Fitting a minibinder to a Streptomyces DUF1877 protein

The starting design is an 81-residue minibinder that rests its second and third helices against a DUF1877 domain-containing protein from Streptomyces. All structures and binding effects here are computed estimates, still to be tested by experiment.

Target: MGMSVTKWRLTEDEFIRGIDFLESRFEEAQGEEDWGEETNFSNFCEIGELWDLVSVAISGVPIPAQGVGSLVVLGGDMLGEVGEPGELITVLTRQEVAEAAHFLRDLSIDSIVSTCEQLSTLPDFVISEVRQKLEDLQYFYALAAQEGHLMVTRVYGP

Starting binder: FEELLARARSHLAELRRMLEQAEEAARRGPTEEHERERSRVRILVGFLEKWIPYAEEHGSVSILNALIFLFNNFQEARARR

A model of the two together, with the target as the first chain:
Amino acid sequence: MGMSVTKWRLTEDEFIRGIDFLESRFEEAQGEEDWGEETNFSNFCEIGELWDLVSVAISGVPIPAQGVGSLVVLGGDMLGEVGEPGELITVLTRQEVAEAAHFLRDLSIDSIVSTCEQLSTLPDFVISEVRQKLEDLQYFYALAAQEGHLMVTRVYGP
Amino acid sequence: FEELLARARSHLAELRRMLEQAEEAARRGPTEEHERERSRVRILVGFLEKWIPYAEEHGSVSILNALIFLFNNFQEARARR
């Protein structure tokens, strides 16, 4: 319903060639199609509409003011050549991915979730979903850093 | 909330002026660099045009913060150019 965030991890070679491919994918996948085989779910991390709660959980603000934490959810340089109207795509370099992965590795997700439970009126199932997204991101960035991948972020919505 | 909304609207106005300048530059000398800049500004204009009304309708501070953050990232990248 609202603004959503998706992350993709790519090799540098895929990124260079994938700009044209990415435009084709946007045309094929726009609207309702759910093509898991093409995208391979291991290269893909869906944060969805929880992006703001995840950002707050990490930093205490929806968008971290600065530092490595600002890279995790919406960080990176804007790609001006790719995107549908009303969408935005950013890219993190391999080094930025490694820095973000290191930051996430040092997070205590249990402590963050406990803090969210104490300071928010959110339903338990929402907090559980935030925990899941934090664990997903921690794993995804670690895998991307291990493989030397770039990270592409797509911001989209209805 | 009101301050963030006004700031996002000011950024959109600035981007619209930048788009006019980028379009004029591309007309005078259609180079790859000019076309890329026009595309970047056009995309960001469209992004703010979609999401500012949505944020206003739903009272979303989070979306306004994201718009301001992304605008600042765009300006920083442009300055490095």

On helix 2, the binder's I43 and L44 cover the target's M78, while F47, W51 and Y54 gather around the target's N-terminus and nearby strands and loops. Helix 3 lies across the target's W51, D52 and L74. Each step changes one binder residue in the running best, initially this design.

What does F69→M do on helix 3? Prediction: the ranking holds steady. Phenylalanine touches the target's I63, S70 and L74, while flexible methionine keeps L74 and reaches P64. The binder's R36 and R40 also gain salt bridges to the target's D77, without net benefit. F69 stays.

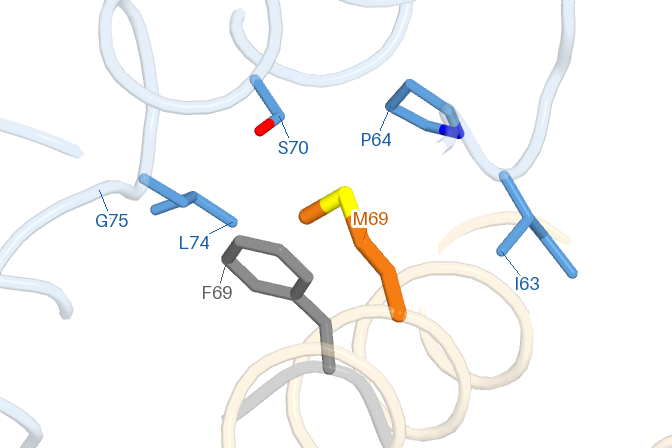
F69→M near the target's I63, P64, S70 and L74, with the old side chain gray, the new one orange and target residues blue. Here and below, any dashes link polar atoms that lie close in one sampled model; the discussion ignores those that don't recur across predictions.

How does R40→Q fare on helix 2? Prediction: it comes out about level. Arginine only grazes the target's M78 and G80. Glutamine lies against M78 and hydrogen-bonds to its backbone, but the closer contact earns it no place in the running best.

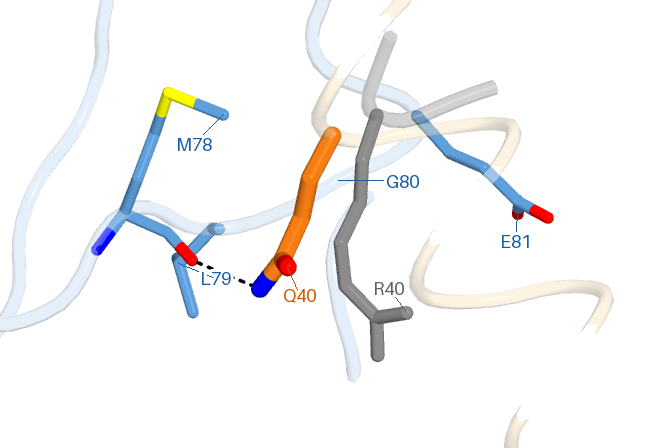
R40→Q beside the target's M78, L79, G80 and E81.

What about R36→H, a turn earlier? Prediction: there is no clear difference. Arginine has no stable partner on the target, whereas histidine meets E81 with a hydrogen bond. That bond may simply replace one to water, and R36 remains.

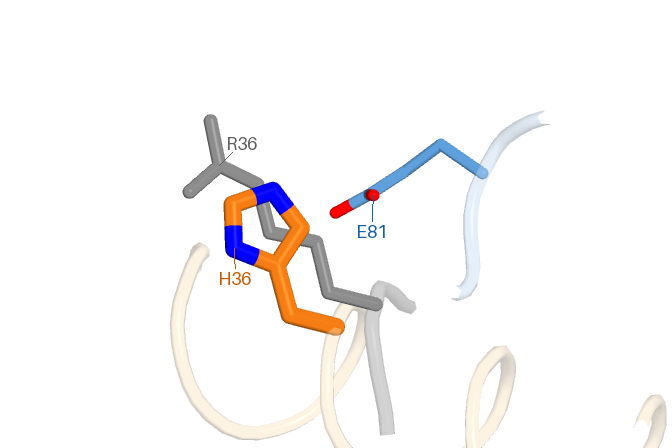
R36→H with the target's E81.

Does L44→I matter on helix 2? Prediction: the effect is neutral. Isoleucine branches closer to the backbone and loses most of leucine's contact with the target's M78, apparently at little cost. Leucine is kept.

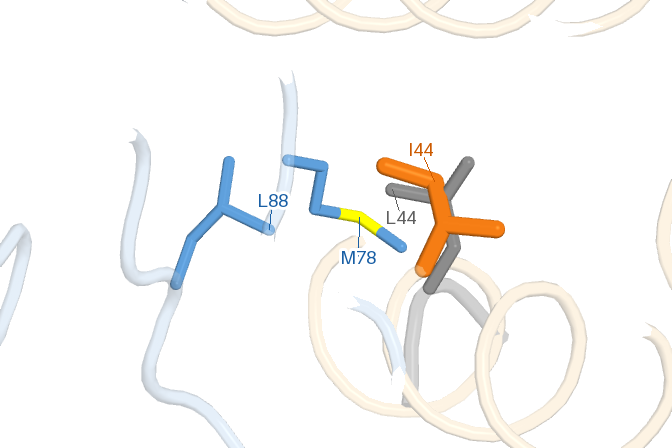
L44→I near the target's M78 and L88.

What happens with W51→M on the same helix? Prediction: it ranks lower. The binder's tryptophan sits against the target's G2, M3 and G157 and hydrogen-bonds to the backbone of G86. Methionine has neither the broad ring nor its NH donor, which may explain the drop, though the variant's placement is too uncertain to read contacts from. W51 stays.

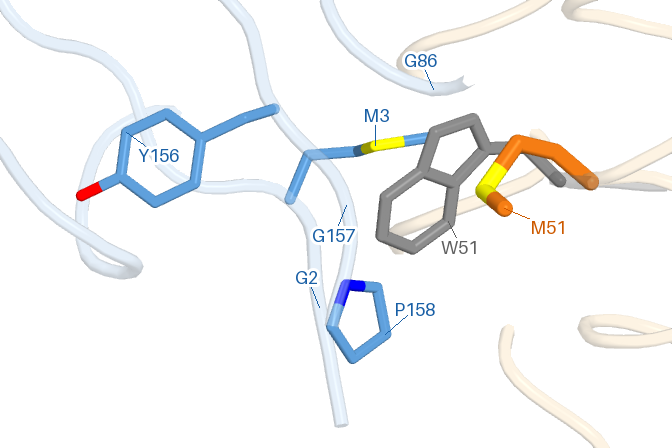
W51→M among the target's G2, M3, G86 and G157.

How does G46→R play out on helix 2? Prediction: it ties with the running best. Glycine skims the target's G86, and arginine only brushes P85 and G86. The target's P158 gains contact with the binder's W51 and Y54 but loses its hydrogen bond to K50. The change is dropped.

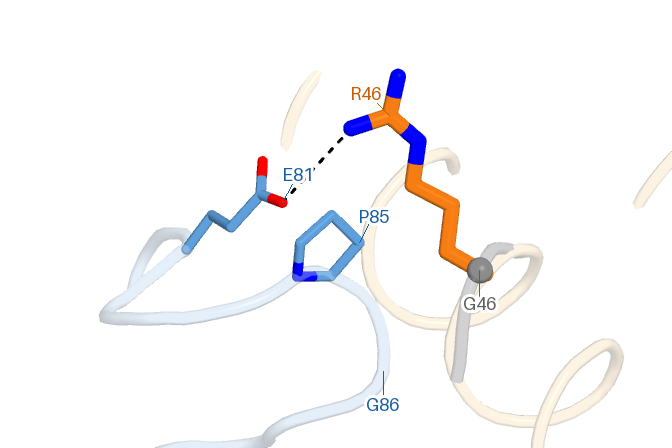
G46→R near the target's E81, P85 and G86.

What does F74→Y bring to helix 3? Prediction: the ranking hardly moves. Both rings make only glancing contact with the target's M78, and the added hydroxyl finds no partner there. F74 remains.

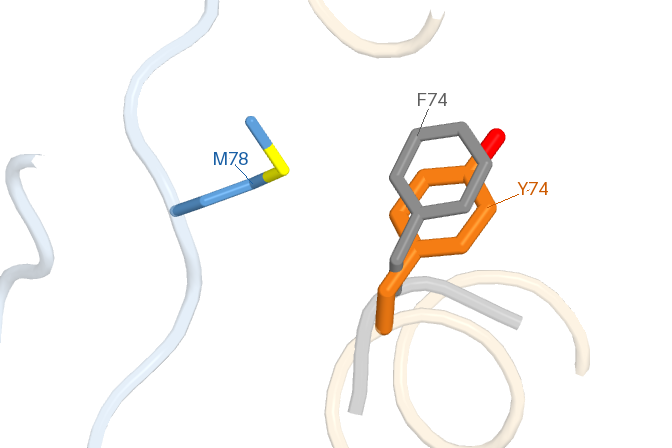
F74→Y beside the target's M78.

How does S62→P do near the start of helix 3? Prediction: it ranks alongside the running best. Proline preserves serine's packing against the target's W51 and D52 but cannot donate the hydrogen bond to D52. Serine stays for the next step.

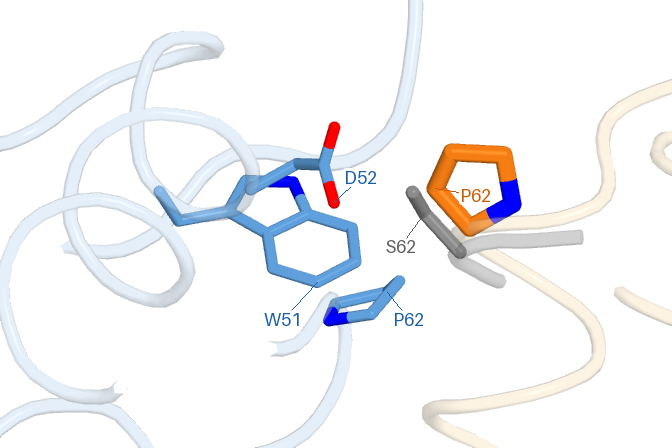
S62→P with the target's W51, D52 and P62.

What comes of I43→F on helix 2? Prediction: it is neither ahead nor behind. Isoleucine covers the target's M78 and G80, while the ring shifts along that loop to G80, E81 and V82. This looks like an even trade, and I43 is retained.

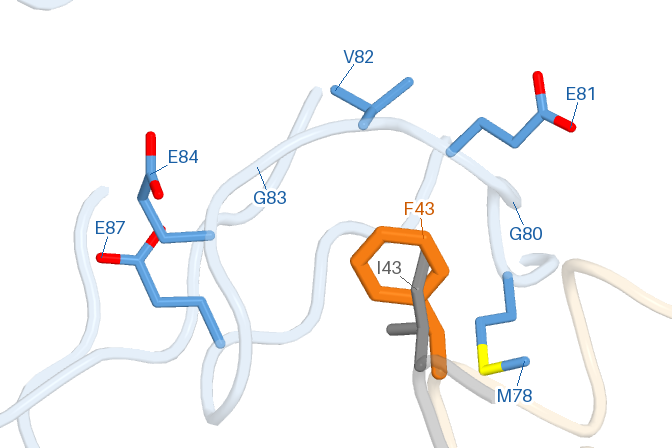
I43→F along the target's M78, G80, E81 and V82.

And F47→M, one turn along? Prediction: there is no appreciable change. Methionine keeps the target's G86, E87 and L88 but loses M3 and V155, while the binder's W51 picks up P158. A slimmer hydrophobic side chain seems adequate, though F47 stays.

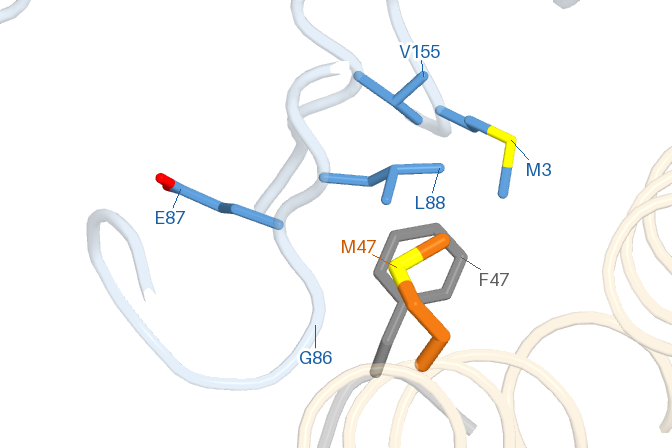
F47→M among the target's M3, G86, E87, L88 and V155.

What is the effect of L44→V? Prediction: it draws level. Valine still contacts the target's M78, which the binder's L70 now reaches too. As with isoleucine, the exact hydrophobic shape seems unimportant, and leucine remains.

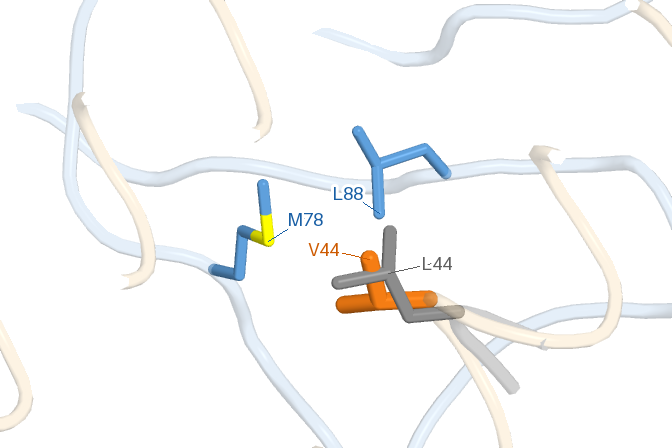
L44→V near the target's M78 and L88.

Does reversing a charge with R40→D register? Prediction: the ranking is much the same. Aspartate rests on the target's M78, which arginine scarcely reaches. Charge appears to count for little here, and the change is set aside.

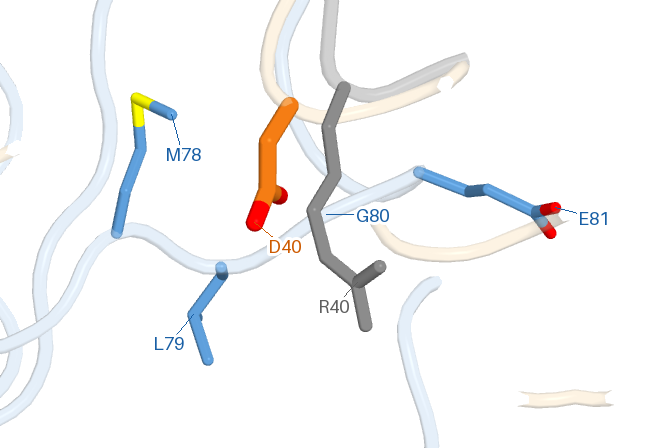
R40→D beside the target's M78, L79, G80 and E81.

Where does W51→L land? Prediction: it comes out far behind, with no reliable bound arrangement to inspect. Like methionine, leucine is hydrophobic but cannot reproduce tryptophan's flat face or its hydrogen bond to the target's G86. Either loss could be responsible, and tryptophan is kept.

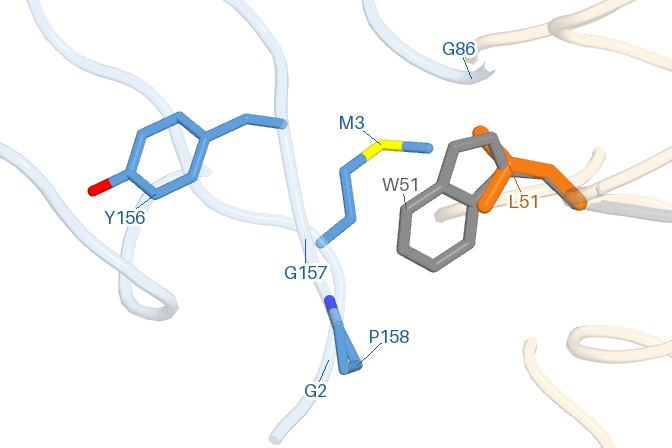
W51→L laid onto the earlier design's pose, among the target's G2, M3, G86 and G157.

What does I63→T do on helix 3? Prediction: the effect is negligible. The smaller, polar threonine nearly lets go of the target's M3, which isoleucine leans on. The binder's A66 gains contact with M3, perhaps compensating. I63 stays.

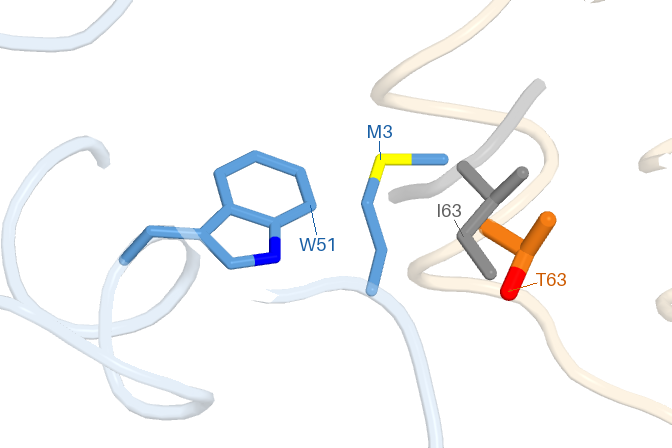
I63→T near the target's M3 and W51.

How does R40→V compare? Prediction: it sits about even. Valine settles against the target's M78 more fully than arginine, and the binder's L70 joins it. Neutral polar, acidic and hydrophobic replacements have now fared alike, so R40 remains.

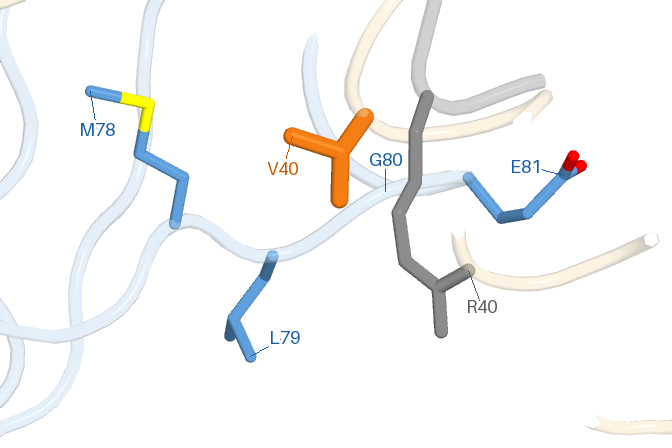
R40→V beside the target's M78, L79, G80 and E81.

What happens with A77→R, late in helix 3? Prediction: it scores far above the running best. Alanine has no lasting contact with the target. Arginine stretches across the target's G76 and D77, hydrogen-bonds to the G76 backbone and forms a salt bridge with E96.

Nearby, the binder's N73 gains a hydrogen bond to the same G76 backbone, and F69 adds contacts with the target's P64 and G75. A long, positive side chain plausibly suits this acidic patch and steadies the helix against the target. R77 enters the running best.

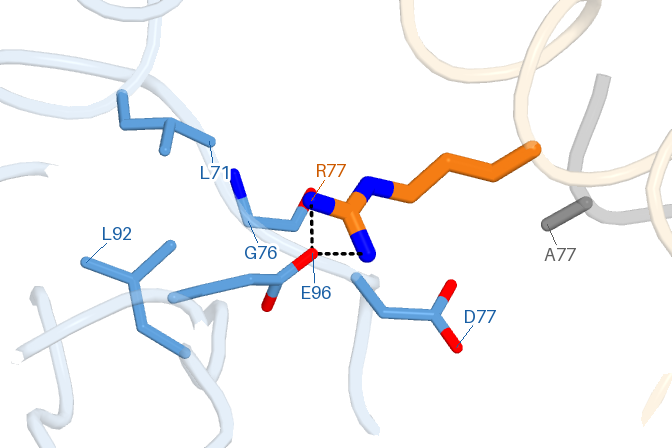
A77→R with the target's G76, D77 and E96.

With R77 in place, what does S62→P do? Prediction: the effect is positive. Proline again gives up serine's hydrogen bond to the target's D52 while staying in contact with it. Elsewhere, the binder's Y54, I68 and E76 gain contacts with the target's P158, I63 and Q66, respectively.

Proline often suits the start of a helix and may help position this one. The same change was neutral earlier, so its value seems to depend on R77, although the contacts do not show why. P62 is carried forward.

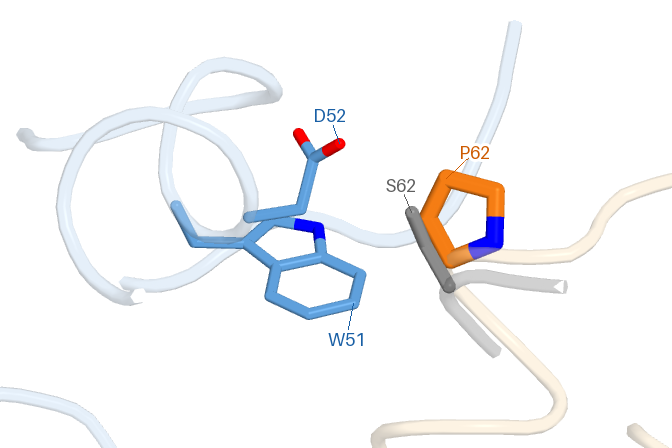
S62→P beside the target's W51 and D52.

The best design overall carries S62→P/A77→R. It ranks far above the start in the prediction, and its interface is modelled with confidence.

Final binder: FEELLARARSHLAELRRMLEQAEEAARRGPTEEHERERSRVRILVGFLEKWIPYAEEHGSVPILNALIFLFNNFQERRARR

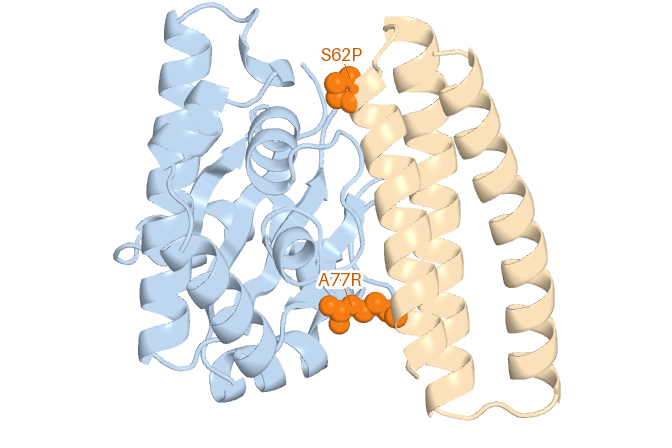
The final complex, with the target pale blue, the binder pale orange and the side chains that differ from the start as orange spheres.

So what does this target want? On the binder's helix 2, the predictions favor tryptophan at 51, with its ring against the target's G2, M3 and G157 and a hydrogen bond to G86. Methionine and leucine are the replacements to avoid there. On helix 3, they favor arginine at 77, reaching the target's G76 backbone and E96, and then proline at 62 in its company.

Around these, the modelled interface relies on hydrophobic side chains at binder positions 43, 44, 47 and 69, each of which tolerates another shape. The binder's K50 and Y54 hydrogen-bond to the target's chain ends and L70 contacts its L88, but none of these was varied. The changes tried at binder positions 36, 40, 46, 63 and 74 make little difference, so an extra contact alone is no reason to expect tighter binding.